# Fitting a minibinder to a YueH-like protein

A methionine at the very start of the target's chain sits in the binding site, along with tyrosines and aliphatic side chains displayed on β-strands. The target is a YueH-like protein from Bacillaceae, and its partner is a 72-residue minibinder.

Target sequence: MKVRKANIIHNGEEIRNVYIYENKKEEYILVAVPQLEWSKIIKYEEINDKTREHLQNSIAKRSNENIAISLSSKITQWILEM

Starting binder: SSPEEAERLYRFMLPVIKLLAGGDPELESRLVEALDEAFARGIPSPEAVFKRIAKVLGDDDFDFDWDDDDSS

Co-folded model of the target and the binder:
């Protein structure tokens, strides 16, 4: 499992840790942000050019648009680098 | 520590466990038991909880990285 530093600060709130668990055998990635009470499983087959938008929409339900834009971009980039 | 902090982390981990179990009730039960054991020692860090979860999933290569939970 990887822990990534988001370093996102918005309205005095800091999102520091993003937990990324990859299970290659079962072909999925779990992304979890405890500070937002948000998590999501992304199957390898679901990764496409719309993944960032899907993450953004999901995160926004637990936060705001500014955090969701920044965090979805960072998470998408980290998943692609795995 | 505060009951609110403990409840928040526990509530967060329950849906994560259900996602990881993928509808396997025996695996879900083992993951919930691991979560309960982690909390028996106080309020664990998210890293400590995920370490216990990964062990139940059979991921012995979970030992990672840069810092553990000492940055608390």
């Amino acid at each position: 499992m990887k822990v990534r530093k988001a370093n996102i600060i918005h309205n005095g709130e800091e999102i520091r840790n993003v937990y990324i668990y990859e299970n290659k055998k079962e072909e999925y990635i779990l992304v979890a942000v405890p500070q937002l009470e948000w998590s999501k499983i992304i199957k390898y087959e679901e990764i496409n050019d719309k993944t960032r938008e899907h993450l953004q929409n999901s995160i926004a339900k637990r936060s705001n648009e500014n955090i969701a834009i920044s965090l979805s971009s960072k998470i998408t980039q980290w998943i692609l680098e795995m | 520590s505060s009951p609110e902090e403990a409840e928040r982390l526990y509530r967060f981990m329950l849906p994560v466990i259900k996602l990881l179990a993928g509808g396997d009730p025996e695996l879900e039960s083992r993951l919930v038991e691991a979560l309960d054991e982690a909390f028996a020692r106080g309020i664990p860090s998210p890293e400590a909880v995920f370490k216990r979860i990964a062990k139940v999933l059979g991921d012995d290569d979970f030992d990672f990285d840069w810092d553990d939970d000492d940055s608390s």

Every structure and outcome here reflects a computer's prediction of the interface rather than a laboratory measurement. Target residues are identified as such; all others belong to the binder.

At the start, helix 1 lies against target L30, E37 and I41, helix 3 meets target Y19 and Y21, and a short strand runs beside target M1 and V3.

## The helical face

Problem: What does the mutation A48P do in helix 3?

Solution: The variant ranks about the same, so the starting design remains the running best. Neither residue steadily touches the target, and proline's tendency to disturb helices carries no evident cost.

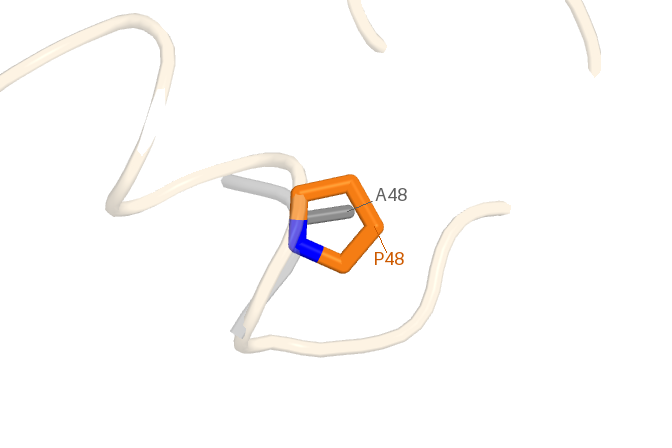
A48P, with the old side chain gray and the new one orange; target residues, blue in other views, are too distant to appear. These views use one predicted model apiece and draw its polar contacts as dashes; only those that persist from model to model count as bonds in the text.

Problem: How does the binder fare with V16S and L20V in helix 1, L57Q in helix 3 and F64R in the strand?

Solution: It is predicted to bind more weakly. V16 and L57 trade packing against target L30 and Y21 for hydrogen bonds to target S39 and Y28. Position 20 leaves target Y21, Y28 and L30 for I41, R64 finds no steady partner, and the binder shifts. The polar contacts probably cannot replace the lost hydrophobic burial.

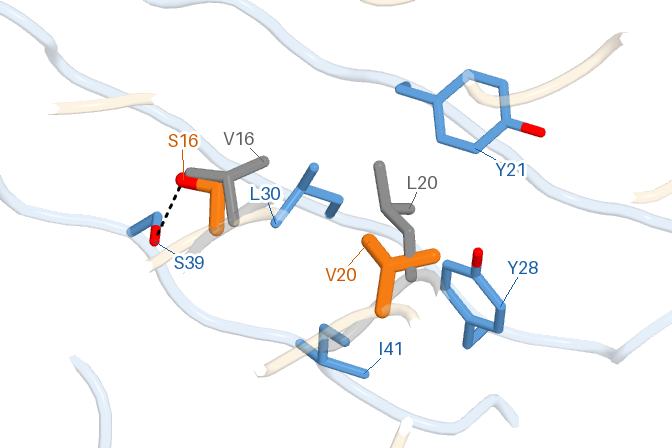
L20V and V16S beside target Y21, Y28, L30, S39 and I41.

Problem: What follows from L19R in helix 1 and F50Y in helix 3?

Solution: Predicted affinity is lower. L19 originally rests on target I41, and F50 on target M1 and Y19. Added polarity may suit these surfaces poorly, but the variant cannot be placed reliably.

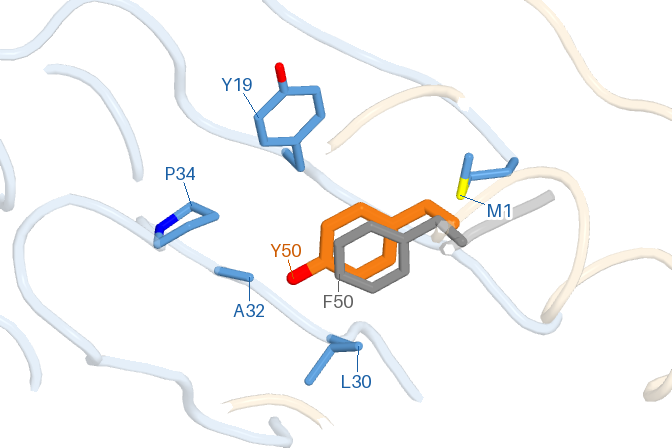
F50Y with target M1, Y19, L30, A32 and P34.

Problem: Does R11K in helix 1 matter?

Solution: The ranking holds roughly level. Lysine keeps the charge but loses the salt bridge to target E37, which suggests that this bridge is dispensable. R11 stays.

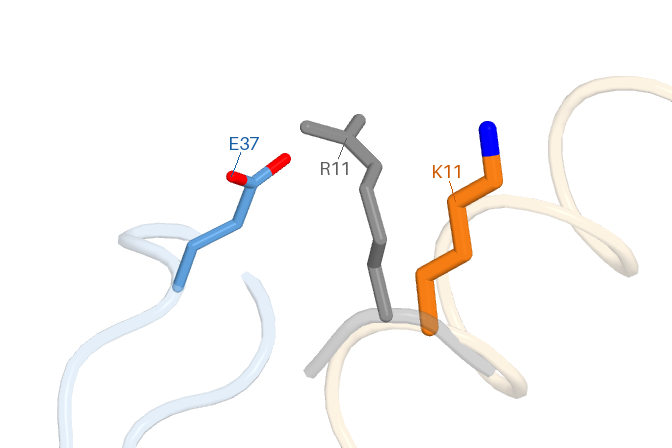
R11K beside target E37.

## The strand, the tail and the neighboring helices

Problem: What happens with F64V alone in the strand?

Solution: This variant ranks better and becomes the running best. Phenylalanine lies against target M1 and V3, whereas valine only grazes them. Meanwhile L19, F50 and A54 gain packing against target S39, L30 and Y21 respectively, although W66 leaves target K5. The smaller, strand-favoring residue may let the helices settle.

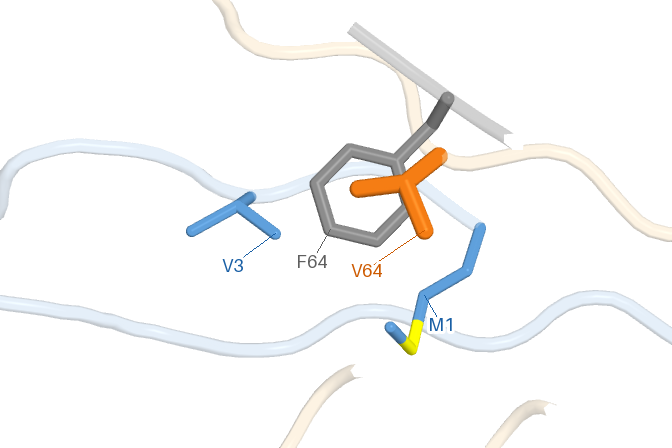
F64V beside target M1 and V3.

Problem: And D68I, in the tail beyond the strand?

Solution: It ranks worse. Aspartate leans on target K5, while isoleucine has no lasting contact. F50 also loses target L30, and A54 and F62 lose target Y21, so the cost may arise away from the mutation.

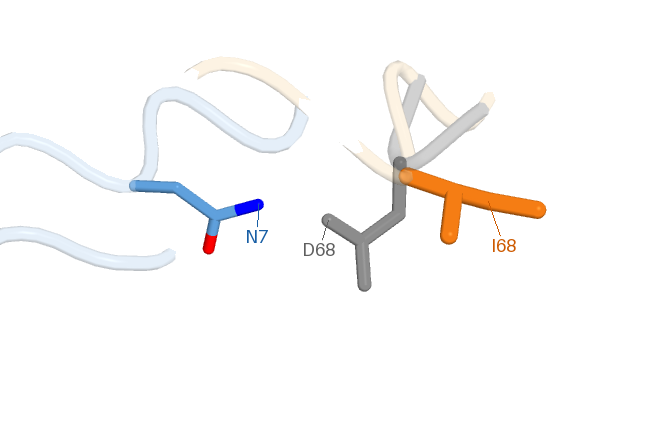
D68I near target N7, with the old binder laid onto the new pose.

Problem: What comes of pairing L20S in helix 1 with P46V in helix 3?

Solution: Predicted affinity is far lower. Valine preserves the contact with target Y19, but serine merely brushes target Y28 and L30, where leucine nestles. The binder moves, and D65 loses its hydrogen bond to target R4. Removing leucine is the likelier cause, though it is not tested alone.

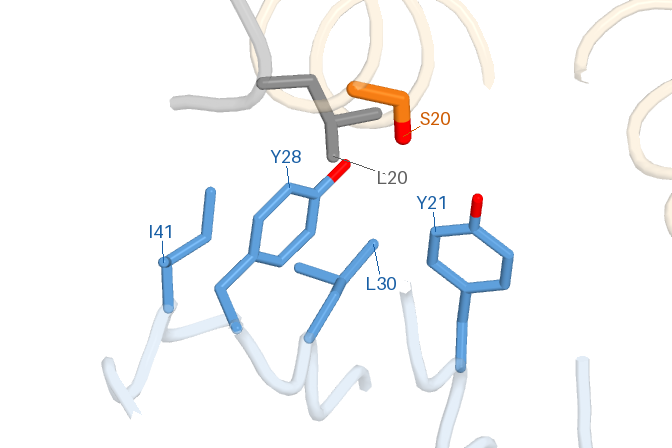
L20S among target Y21, Y28, L30 and I41.

Problem: How do P44T and W66P in loops combine with D63E and V64F in the strand?

Solution: The variant ranks worse. Phenylalanine regains target V3, but P66 loses it, and position 63 gives up its backbone hydrogen bond to target M1. The pose changes, and the helix contacts gained with valine disappear. Disturbed strand pairing is a plausible reason.

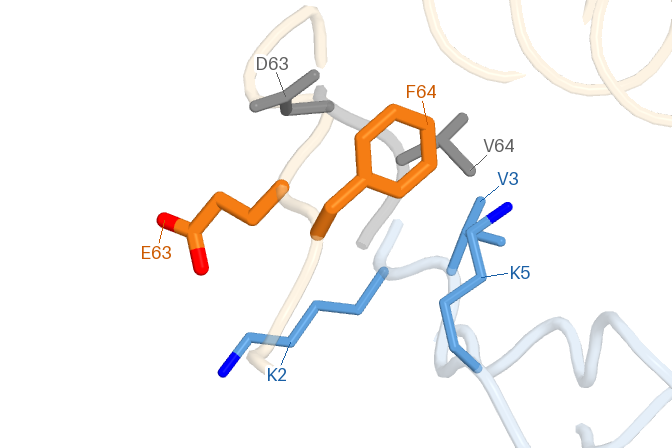
D63E and V64F with target K2, V3 and K5, the old binder superposed on the new pose.

Problem: What about E47Y and L57W in helix 3, V64M in the strand and D67Y in the tail?

Solution: The binder is predicted to bind far more weakly. In a displaced pose, Y47 and W57 only skim target Y19 and Y21, where their predecessors pack, and M64 moves to target K5. Position 67 loses a backbone bond to target V3 and a salt bridge to target R4. Any of these changes could contribute.

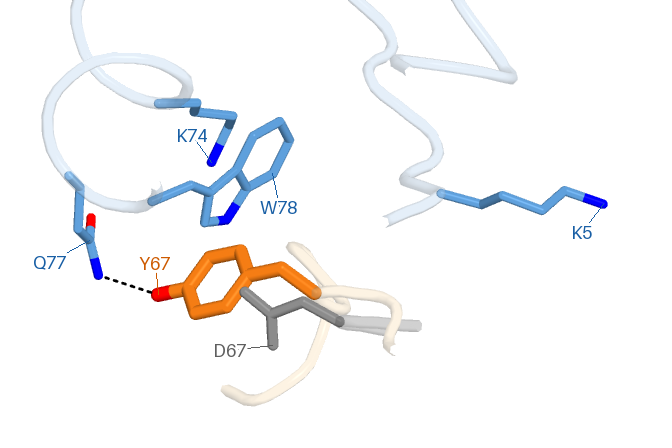
D67Y with target K5, K74, Q77 and W78, the old binder superposed on the new pose.

Problem: How does the tail respond to D68A?

Solution: Predicted affinity is essentially unchanged, and the running best stands. Alanine loses target K5 just as isoleucine does, so that loss alone is unlikely to explain the D68I result.

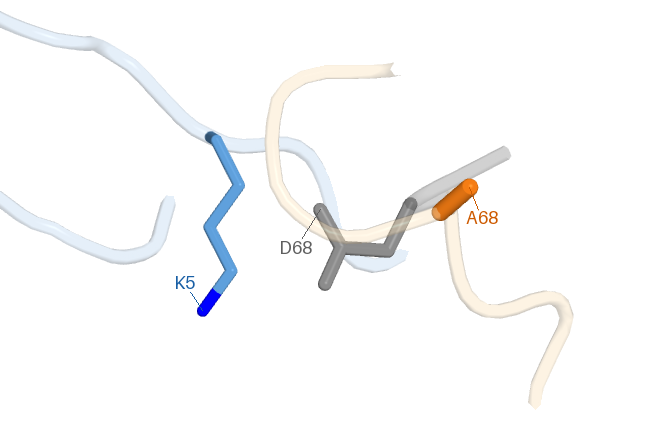
D68A beside target K5.

Problem: What does the strand mutation V64M do by itself?

Solution: It lowers predicted affinity. Methionine touches target M1 and V3 as lightly as valine does, yet L19, F50 and A54 surrender the contacts they gain with valine. Position 64 seems to influence how the helices sit.

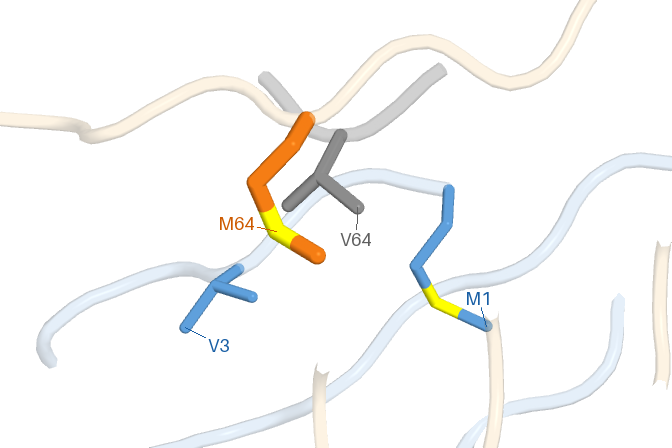
V64M beside target M1 and V3.

Problem: Where do L19Y and L57R in the helices, V64Y in the strand and D68E in the tail lead?

Solution: The variant ranks far worse. In the running best, L19 covers target S39, K40 and I41, and L57 meets target Y21. Bulk and charge may disrupt this fit, but there is no dependable pose to show how.

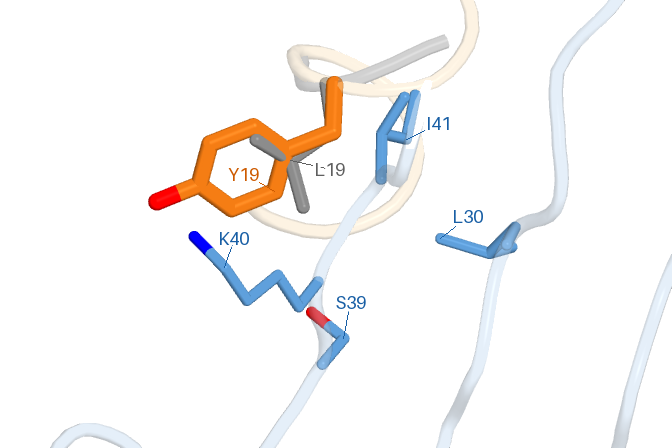
L19Y with target L30, S39, K40 and I41, the variant laid onto the earlier design's pose.

## Helix 1 and the wider interface

Problem: Does removing a charge from helix 1 with E7A have an effect?

Solution: The ranking hardly moves, and E7 stays. Neither side chain engages the target consistently.

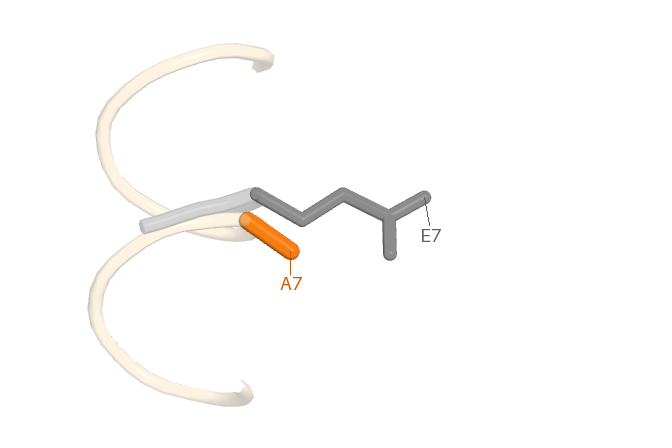
E7A, with no target residue near enough to draw.

Problem: What if helices, strand and tail take new aromatics through F12W, L57W, V64W and D67Y?

Solution: Weaker binding is predicted. W12 gains a hydrogen bond to the backbone of target E37 but loses phenylalanine's packing against target A32 and V33. W57 keeps target Y21 and W64 reaches target V3 and Y19, while Y67 forfeits aspartate's salt bridge and backbone bond. The binder shifts and V16 leaves target L30, perhaps because the rings are too large together.

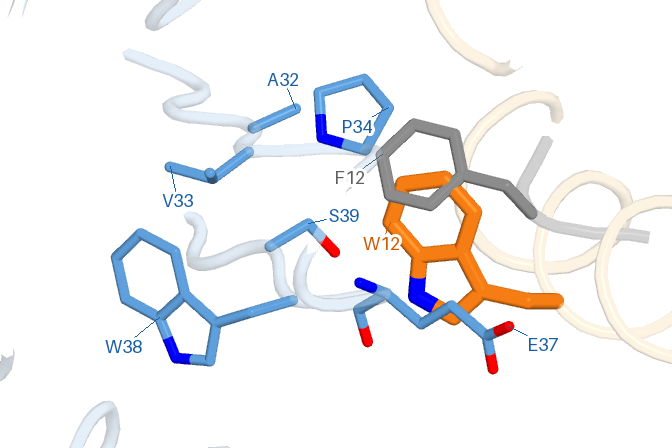
F12W against target A32, V33, P34, E37, W38 and S39.

## Helix 3, the loops and the strand

Problem: What does E47V do in helix 3?

Solution: The variant is predicted to bind more tightly and becomes the running best. Both residues lie against target Y19, and F50 now also reaches target Y21. A compact nonpolar side chain probably suits the tyrosine ring better than a charged one.

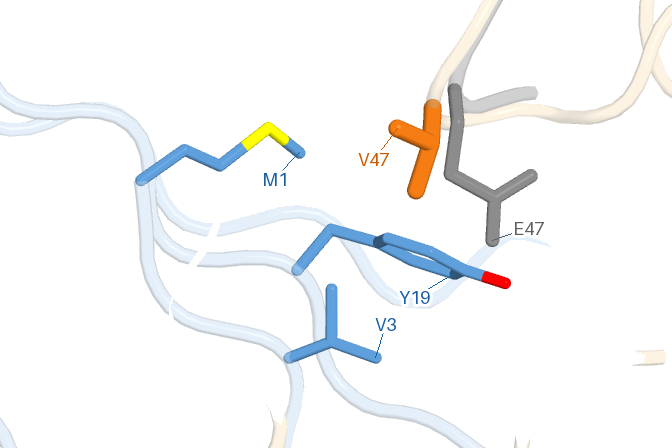
E47V with target M1, V3 and Y19.

Problem: What happens when D68A joins S71N in the tail?

Solution: Predicted affinity is higher, and both mutations are carried forward. A68 loses target K5, F12 loses target S39, and position 71 has no steady partner before or after, so the contacts do not explain the gain. D68A alone is neutral in the earlier design, but S71N is never tested separately.

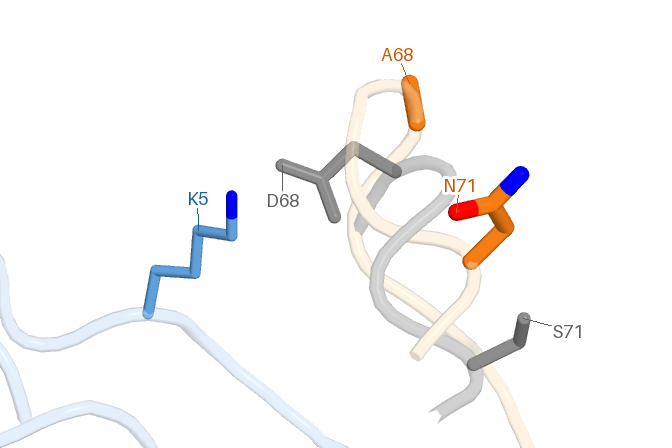
D68A and S71N with target K5.

Problem: How does the binder take P15N in helix 1, D63E in the strand, and P44T and D69E in loops?

Solution: It ranks better, and all four enter the running best. E63 keeps the backbone bond to target M1, while the other three positions still lack steady target contacts. F12 regains target S39 and V47 adds target M1. Removing a helical proline might help, but no mutation can be credited individually.

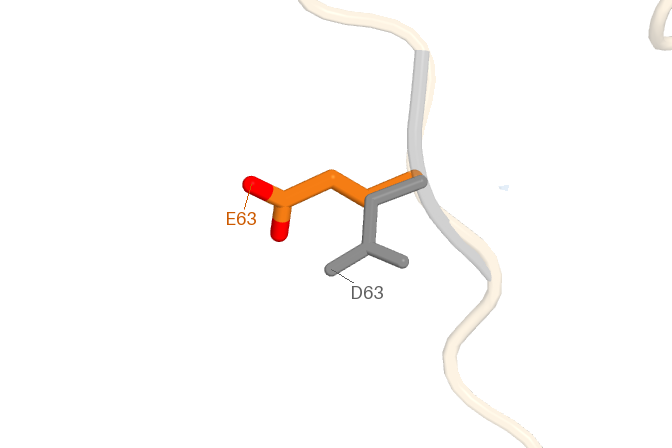
D63E, with no target residue near enough to draw.

## The whole interface

The best design overall carries P15N, P44T, E47V, D63E, F64V, D68A, D69E and S71N. It ranks far better than the start, and its interface is predicted with confidence.

Final binder: SSPEEAERLYRFMLNVIKLLAGGDPELESRLVEALDEAFARGITSPVAVFKRIAKVLGDDDFEVDWDAEDNS

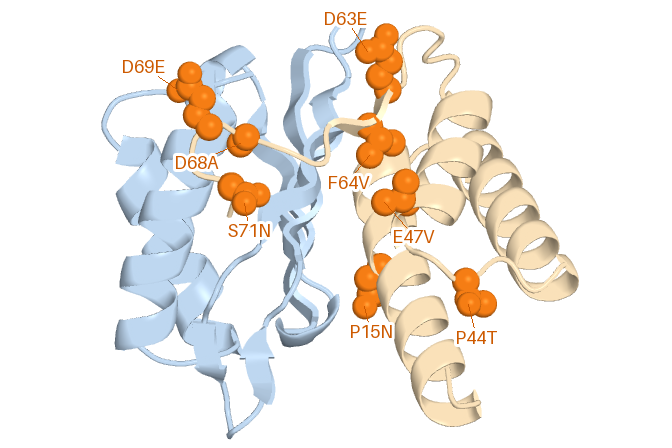
The final complex, with the target pale blue, the binder pale orange and side chains that differ from the start as orange spheres.

The predictions favor a hydrophobic helical face. In helix 1, F12 spans target A32 to P34 and E37 to S39, while aliphatic V16, L19 and L20 gather around target L30. R8 supplies a salt bridge to target E37. In helix 3, F50 reaches target M1, Y19, Y21 and L30, with nonpolar P46 and V47 on target Y19, and A54 and L57 on target Y21. From the next loop, D59 and F62 also meet target Y21.

Along the strand, they favor backbone pairing from positions 63 and 65 to target M1 and V3, an acidic D65 beside target K2 and R4, and a compact valine at 64, followed by W66 against target V3. They disfavor methionine at 64 and isoleucine at 68. On the less direct evidence of combined mutations, they also argue against polar residues at 16, 19, 20 and 57, proline at 66, and several added bulky aromatics at once.